# Fitting a nanobody to a spore coat protein U/FanG domain

An isoleucine on one strand of the target lies beneath several side chains of the starting nanobody. The target is a Spore coat protein U/FanG domain-containing protein from unclassified Betaproteobacteria, possibly just one domain of it. Every structure and change in binding described here is a prediction rather than a measurement.

Target sequence: MIRYFTKAAFFVASTFASAAFSASCTVSAPTLNFGSYDPLSFTANDSSTNIVVTCSRTVTTGTENVSYSLSLSAGTGTFSARTMLRGATPLIYNLYTTALRDAASVWGDGTGGSITLSASLRPLNASFSTRTANHALYGRIAPRQDVPVGAYAASVVLTINY

Starting nanobody: QVQLQESGGGLVQAGGSLRLSCAASGSSISDYVMGWYRQAPGKQRELVAVIAGGTTNYADSVKGRFTISRDNAKNTVYLQMDSLRPEDTAVYYCNALTWRGGYSNYWGQGTQVTVSS

Backbone model:
């Protein structure tokens, strides 16, 4: 008896189905509010917000796998010391990928000691033509800054690469 | 740790120009928010100009007359002061700020600028 599975070589087609399709992804543009800053406090002023990534399939058959990276610009300032501004007056803060808010987790574009955030979505297919993911954005204003009263603001560019 | 040393101050008549320099040592200034501040007798220290990354910002009182710049290769920040007025008379201080590994704030010793009428 020789039940030889001739490998139906099968095969092959499988390597073929690996043709990746580019999904279409968008990101939310969140606002991060720190509230009031007390220049007399020895405790940093921490806040957080949420970034939502939404990807939708661009083809009608098969499965799409999506991996992406999220980068943030330095805005005004550097990745070592981002600034919020009131006129010309800087208020030093930074943005982080983790709640620890340590130097190793500064969220940027991969330069200046900063890192990007990389992630993958669960596969897109006929049953799930859209997927979302949530990514926390952590902020910290350095304590004990002697700055005038007033409103301080910053803008940074959030970029998704996929 | 960074150390900052100002130079270029002096006496000048109103309408004249001076260029201040701030030489830094111990660390590269490319990672810092660099600034010039000034303090006149009996007054609080006030911001003059800030440079960080590719952006510059100026106090309203000096816009159009003063220019901050930096040379990362020489690890030096400059303040070009044109159209000087008697009210610009002050001790000018260089400042370096960073948050990497914690908040750090460094000051130079100051250089006197005196503008006579």
């Amino acid at each position: 008896m020789i039940r030889y599975f001739t490998k139906a070589a099968f095969f092959v087609a499988s390597t073929f189905a690996s043709a990746a399709f580019s999904a279409s992804c968008t990101v939310s543009a969140p606002t991060l509010n720190f509230g009031s800053y007390d220049p007399l406090s020895f405790t940093a002023n921490d806040s957080s917000t949420n970034i939502v990534v939404t990807c939708s399939r661009t083809v009608t058959t098969g499965t799409e796998n999506v991996s992406y990276s999220l980068s943030l610009s330095a805005g005004t300032g550097t990745f070592s010391a981002r600034t919020m501004l009131r006129g010309a007056t800087p208020l030093i803060y930074n943005l982080y990928t983790t709640a620890l808010r340590d130097a190793a987790s500064v969220w940027g574009d991969g330069t200046g000691g900063s890192i990007t955030l990389s992630a993958s979505l669960r596969p897109l297919n006929a049953s799930f033509s859209t997927r979302t993911a949530n990514h926390a954005l952590y902020g910290r204003i350095a304590p004990r800054q002697d700055v005038p009263v007033g409103a301080y603001a910053a803008s940074v560019v959030l970029t998704i690469n996929y | 740790q960074v150390q900052l040393q100002e130079s270029g101050g002096g006496l000048v008549q109103a309408g004249g120009s001076l260029r201040l320099s701030c030489a830094a040592s111990g660390s590269s200034i490319s990672d810092y928010v660099m600034g010039w501040y000034r303090q006149a007798p009996g007054k609080q220290r006030e911001l003059v100009a800030v440079i960080a990354g590719g952006t510059t910002n100026y106090a309203d009182s000096v816009k159009g007359r003063f220019t901050i710049s930096r040379d990362n290769a020489k690890n030096t920040v400059y303040l070009q002061m044109d159209s000087l007025r008697p009210e610009d008379t002050a001790v000018y201080y260089c400042n370096a700020l960073t948050w990497r590994g914690g908040y750090s704030n460094y000051w130079g010793q100051g250089t006197q600028v005196t503008v006579s009428s």

Numbering is sequential along each chain, with no antibody scheme. The isoleucine is target Ile92, and nearby loops carry target Thr78, Ser80 and Gln145. Each step makes one mutation in the template, the best design so far, and is compared with it.

## 1. p.Leu97Lys

Leu97, in the binder's CDR3, rests against target Ile92. What happens when it becomes a charged lysine?

The modelled interaction gets stronger, and this design becomes the template. Lys97 still lies against Ile92, probably through the hydrocarbon part of its side chain. No new contact explains the gain.

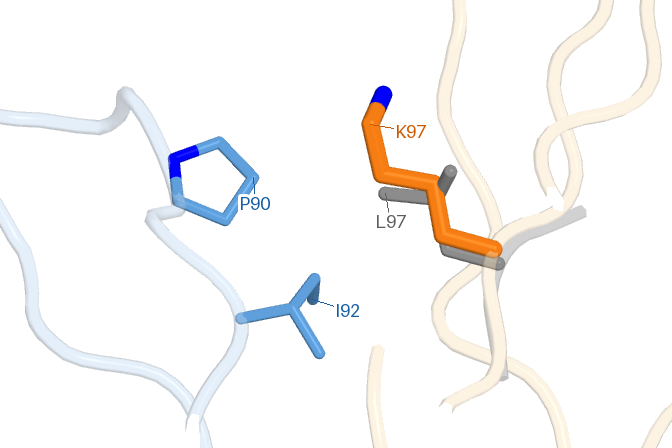
The p.Leu97Lys mutation beside target Pro90 and Ile92, with the old side chain gray, the new one orange and target residues blue. These views use one predicted model apiece and draw its polar contacts as dashes; a bond that most other predictions lack is treated as absent in the text.

## 2. p.Val33Ile

In CDR1, Val33 sits against target Thr83, Pro90 and Ile92. How does one extra carbon fare here?

The nanobody is far less likely to bind, by the model, so valine stays. No reliable binding pose emerges, which suggests that the space is too tight for isoleucine.

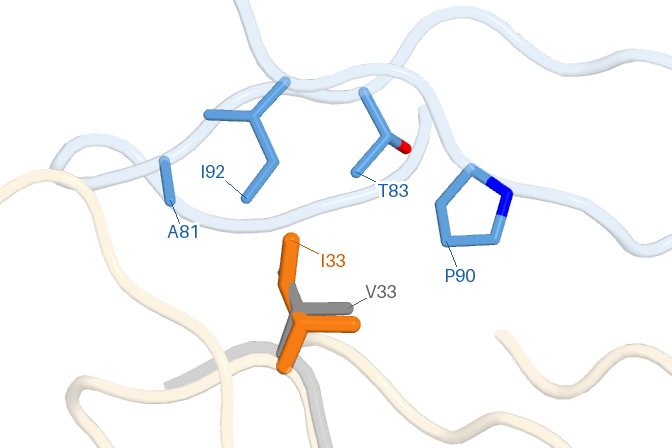
The p.Val33Ile mutation among target Ala81, Thr83, Pro90 and Ile92.

## 3. p.Tyr103Arg

The binder's Tyr103, in CDR3, lies across target Ile92, Ala142 and Gln145. What does arginine do in its place?

It is expected to hurt and is dropped. Arg103 makes no lasting contact. Binder Asp31 also loses its backbone hydrogen bond to target Thr78, and binder Trp99 leaves target Asn94. A flexible, charged chain seems a poor substitute for a flat ring.

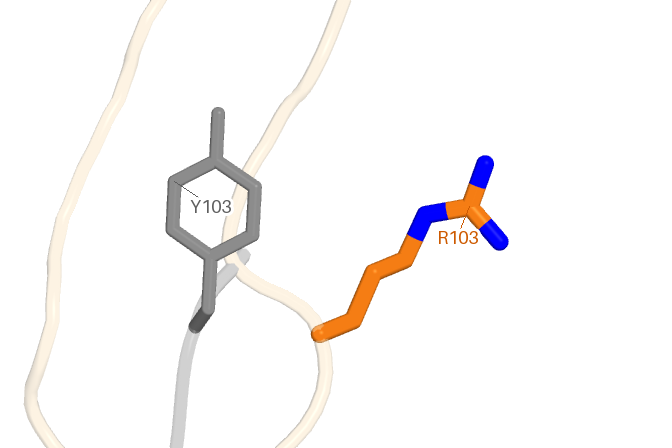
The p.Tyr103Arg mutation, with the old binder laid onto the new pose and no target residue near enough to draw.

## 4. p.Arg100Lys

Arg100 of CDR3 touches target Ser80 and hydrogen-bonds to it through both backbone and side chain. It also bonds to the backbone of target Gly112. Does the choice of positive residue matter?

The modelled interaction is about the same, and the template keeps arginine. Lysine gives up the side-chain hydrogen bonds but preserves the backbone bond and packing with Ser80, which may matter more at this stage.

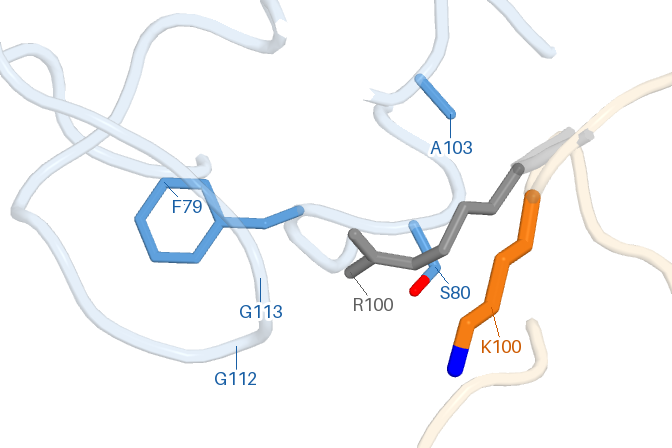
The p.Arg100Lys mutation near target Phe79, Ser80, Ala103, Gly112 and Gly113.

## 5. p.Ser30Arg

Ser30 in CDR1 only grazes target Thr78. What comes of a longer side chain?

Predicted binding is essentially unchanged, so serine remains. Arg30 finds no steady partner and probably points into solvent.

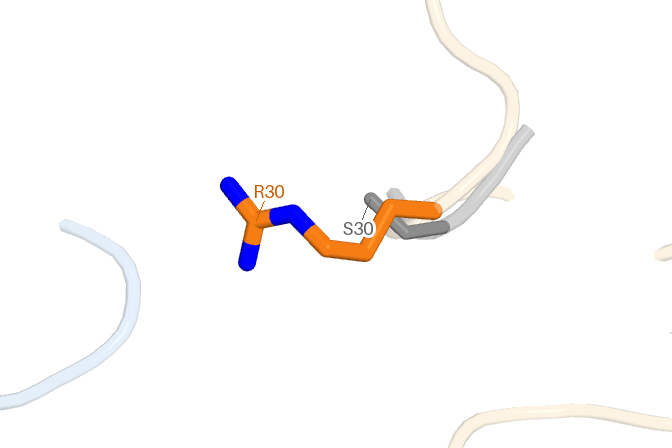
The p.Ser30Arg mutation, with no target residue close enough to show.

## 6. p.Ala59Trp

Ala59, in the CDR2 region, brushes target Ala88. How does the interface respond to a large aromatic group?

The mutation is expected to hurt badly and is set aside. The model cannot place the binder with confidence. Tryptophan may crowd the target's Ala88 loop or disturb the binder itself.

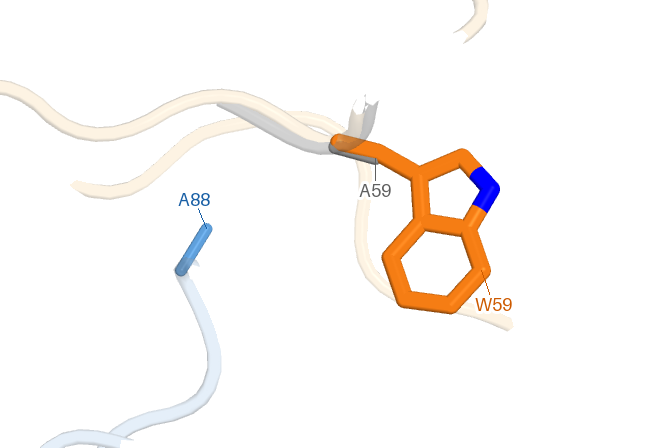
The p.Ala59Trp mutation next to target Ala88.

## 7. p.Thr98Ile

Thr98 in CDR3 has only marginal contact with target Ser80 and Ala81. What if it becomes larger and nonpolar?

By the model, the nanobody is more likely to bind, and Ile98 joins Lys97 in the template. It now packs against Ser80. Isoleucine branches near the backbone as threonine does, so it probably preserves the loop's shape while covering more surface.

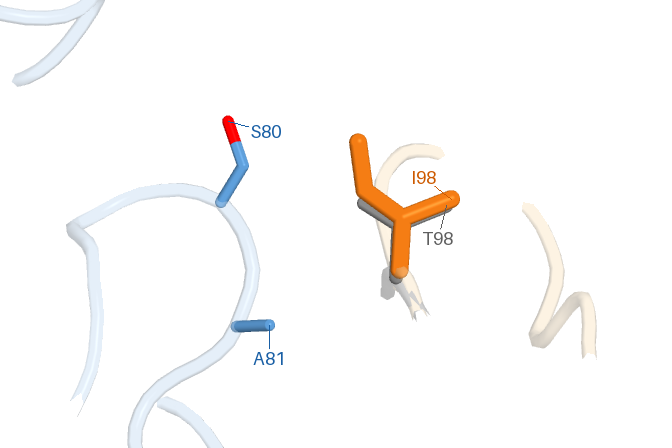
The p.Thr98Ile mutation beside target Ser80 and Ala81.

## 8. p.Ile98Pro

The binder's Ile98 now leans on target Ser80. What does proline's rigid ring do here?

The modelled interaction gets much weaker, and isoleucine is retained. No dependable pose is found. Proline restricts the backbone and may distort the neighboring stretch of CDR3 that hydrogen-bonds to Ser80.

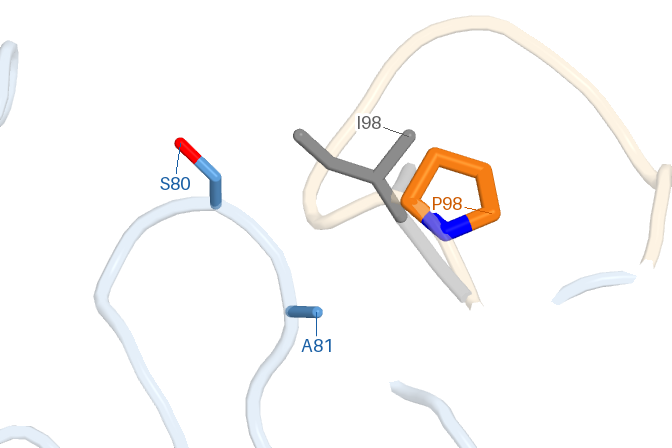
The p.Ile98Pro variant laid onto the earlier design's pose, with target Ser80 and Ala81.

## 9. p.Tyr32Leu

Tyr32 of CDR1 just reaches target Thr78. How does leucine compare?

This design is less likely to bind, by the model, and tyrosine stays. Leu32 touches Thr78 just as lightly, so the contacts do not explain the loss. The ring may support the binder's own loops.

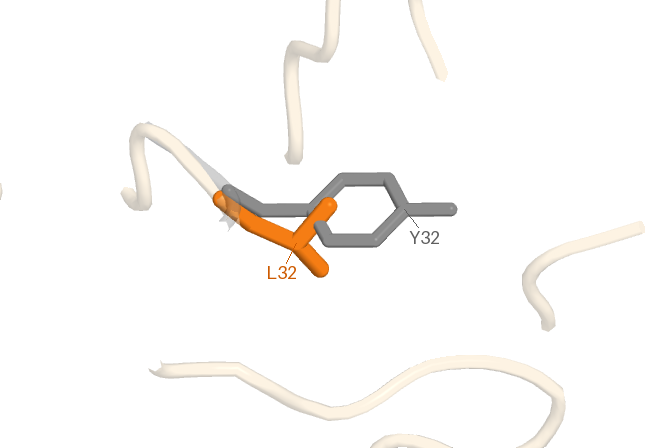
The p.Tyr32Leu mutation, with no target residue within drawing range.

## 10. p.Tyr103Thr

The binder's Tyr103 still covers target Ile92, Ala142 and Gln145. What happens with a short side chain that also has a hydroxyl?

The modelled interaction becomes far weaker, so the template is unchanged. Thr103 merely skims target Ala142 and Pro143. It appears too short to span the patch.

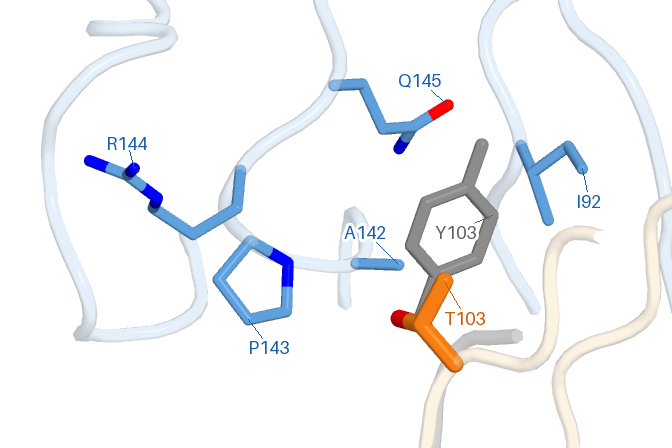
The p.Tyr103Thr mutation near target Ile92, Ala142, Pro143, Arg144 and Gln145.

## 11. p.Asp31Tyr

In CDR1, Asp31 hydrogen-bonds through its backbone to target Thr78. What follows from trading its acid for a ring?

The mutation is expected to hurt, and aspartate is kept. The backbone bond survives and binder Val33 even gains contact with target Ala81, leaving the loss unexplained by the contacts.

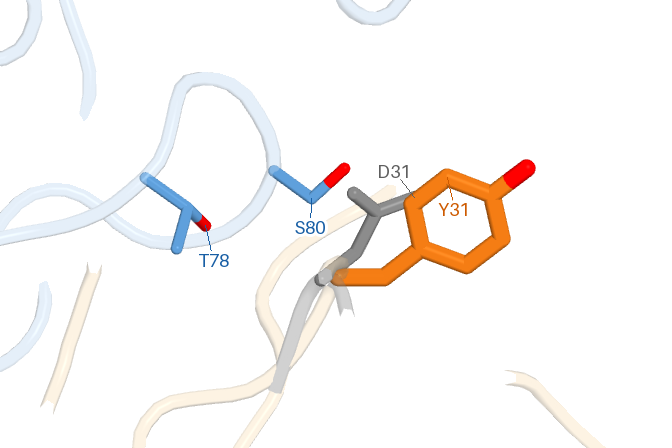
The p.Asp31Tyr mutation beside target Thr78 and Ser80.

## 12. p.Trp99Phe

In the current template, Trp99 of CDR3 packs against target Ile92, Tyr93, Asn94, Arg140, Ile141 and Ala142. Its backbone bonds to that of target Ser80. How does a smaller aromatic residue fare?

The modelled interaction gets much stronger, and Phe99 enters the template. It keeps the Ser80 bond and all the packing except that with Ile141, and adds a backbone hydrogen bond to Asn94. Binder Val33 reaches target Ala81, while binder Arg100 gains a backbone bond to target Tyr96 and packs against target Ala103. The smaller ring probably lets CDR3 settle more closely.

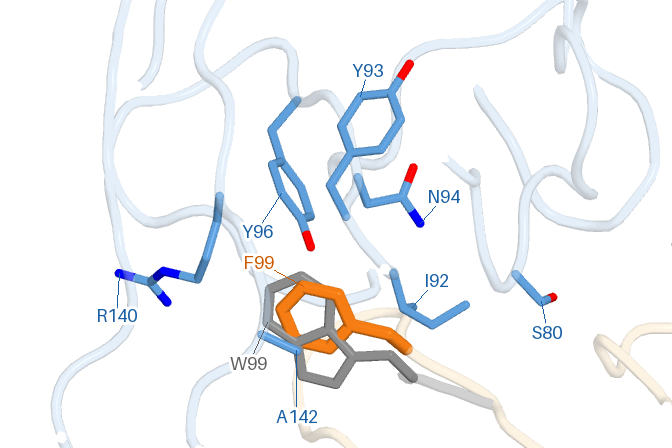
The p.Trp99Phe mutation among target Ser80, Ile92, Tyr93, Asn94, Tyr96, Arg140 and Ala142.

## 13. p.Tyr103His

With Phe99 in place, binder Tyr103 continues to touch target Ile92, Ala142 and Gln145. What does a smaller, more polar ring do?

Binding is less likely, by the model, and tyrosine remains. His103 holds on to Ala142 and Gln145 but misses Ile92. Arginine and threonine miss it too, suggesting that reaching Ile92 is part of tyrosine's value.

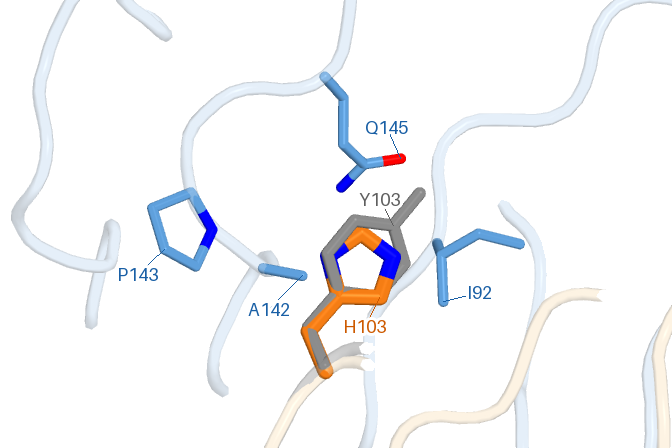
The p.Tyr103His mutation near target Ile92, Ala142, Pro143 and Gln145.

## 14. p.Gly53Ala

Gly53 in CDR2 lightly touches target Gly77 and Thr78. What difference does a methyl group make?

It is expected neither to help nor to hurt, and glycine stays. Ala53 makes the same faint contacts, so the methyl apparently fits without adding useful packing.

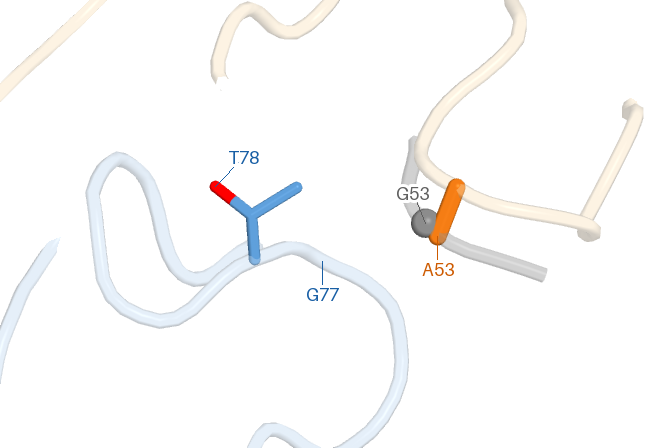
The p.Gly53Ala mutation beside target Gly77 and Thr78.

## 15. p.Thr55Ser

Thr55 of CDR2 rests on target Thr76. What happens without its methyl group?

The modelled interaction holds roughly steady, and the template keeps threonine. Ser55 only grazes Thr76, so this packing probably contributes little.

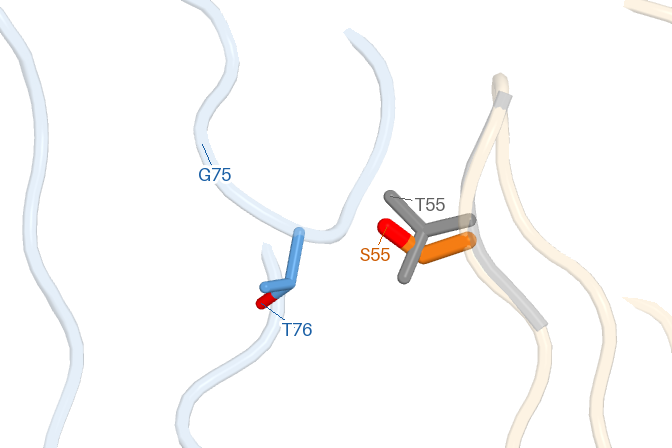
The p.Thr55Ser mutation near target Gly75 and Thr76.

## 16. p.Ala52Val

Ala52, also in CDR2, sits against target Gly77. How does a branched side chain compare?

The nanobody is about as likely to bind as before, by the model, so alanine is retained. Val52 still touches Gly77, but binder Val33 loses target Ala81 and Thr83. Any benefit from the extra bulk may be offset next door.

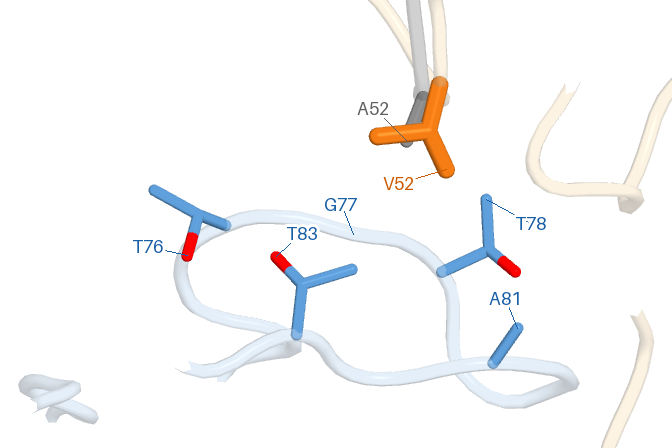
The p.Ala52Val mutation among target Thr76, Gly77, Thr78, Ala81 and Thr83.

## The resulting design

The best design is the template from step 12, carrying p.Leu97Lys/p.Thr98Ile/p.Trp99Phe. By the model it is far more likely to bind than the starting nanobody, and its interface is predicted with confidence.

Final nanobody: QVQLQESGGGLVQAGGSLRLSCAASGSSISDYVMGWYRQAPGKQRELVAVIAGGTTNYADSVKGRFTISRDNAKNTVYLQMDSLRPEDTAVYYCNAKIFRGGYSNYWGQGTQVTVSS

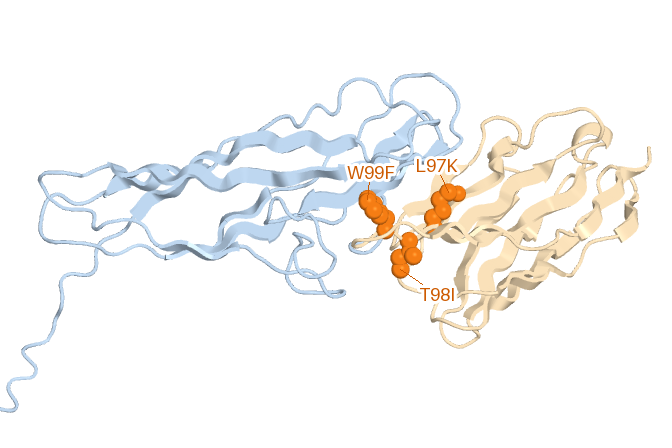
The whole final complex, with the target pale blue, the binder pale orange and side chains that differ from the start as orange spheres.

## What this target wants

The predictions favor an interface carried by CDR3 around target Ile92 and Ser80. On the binder, they prefer a compact aromatic phenylalanine at 99, a branched nonpolar isoleucine at 98, lysine over leucine at 97, and a tyrosine at 103 that spans target Ile92, Ala142 and Gln145. Binder Arg100 ends up hydrogen-bonding to target Ser80, Tyr96, Ala103, Gly112 and Gly113, although lysine does about as well in an earlier template.

In CDR1, the predictions favor a small valine at 33 and keeping Asp31 and Tyr32. Binder positions 30, 52, 53 and 55 tolerate the mutations tried, with no predicted gain. Framework Leu47 and CDR2 Val50 and Asn57 touch the target's Ala88 to Pro90 stretch but are untested.

The largest predicted losses warn against extra bulk at binder positions 33 and 59, proline at 98, and a short side chain such as threonine at 103.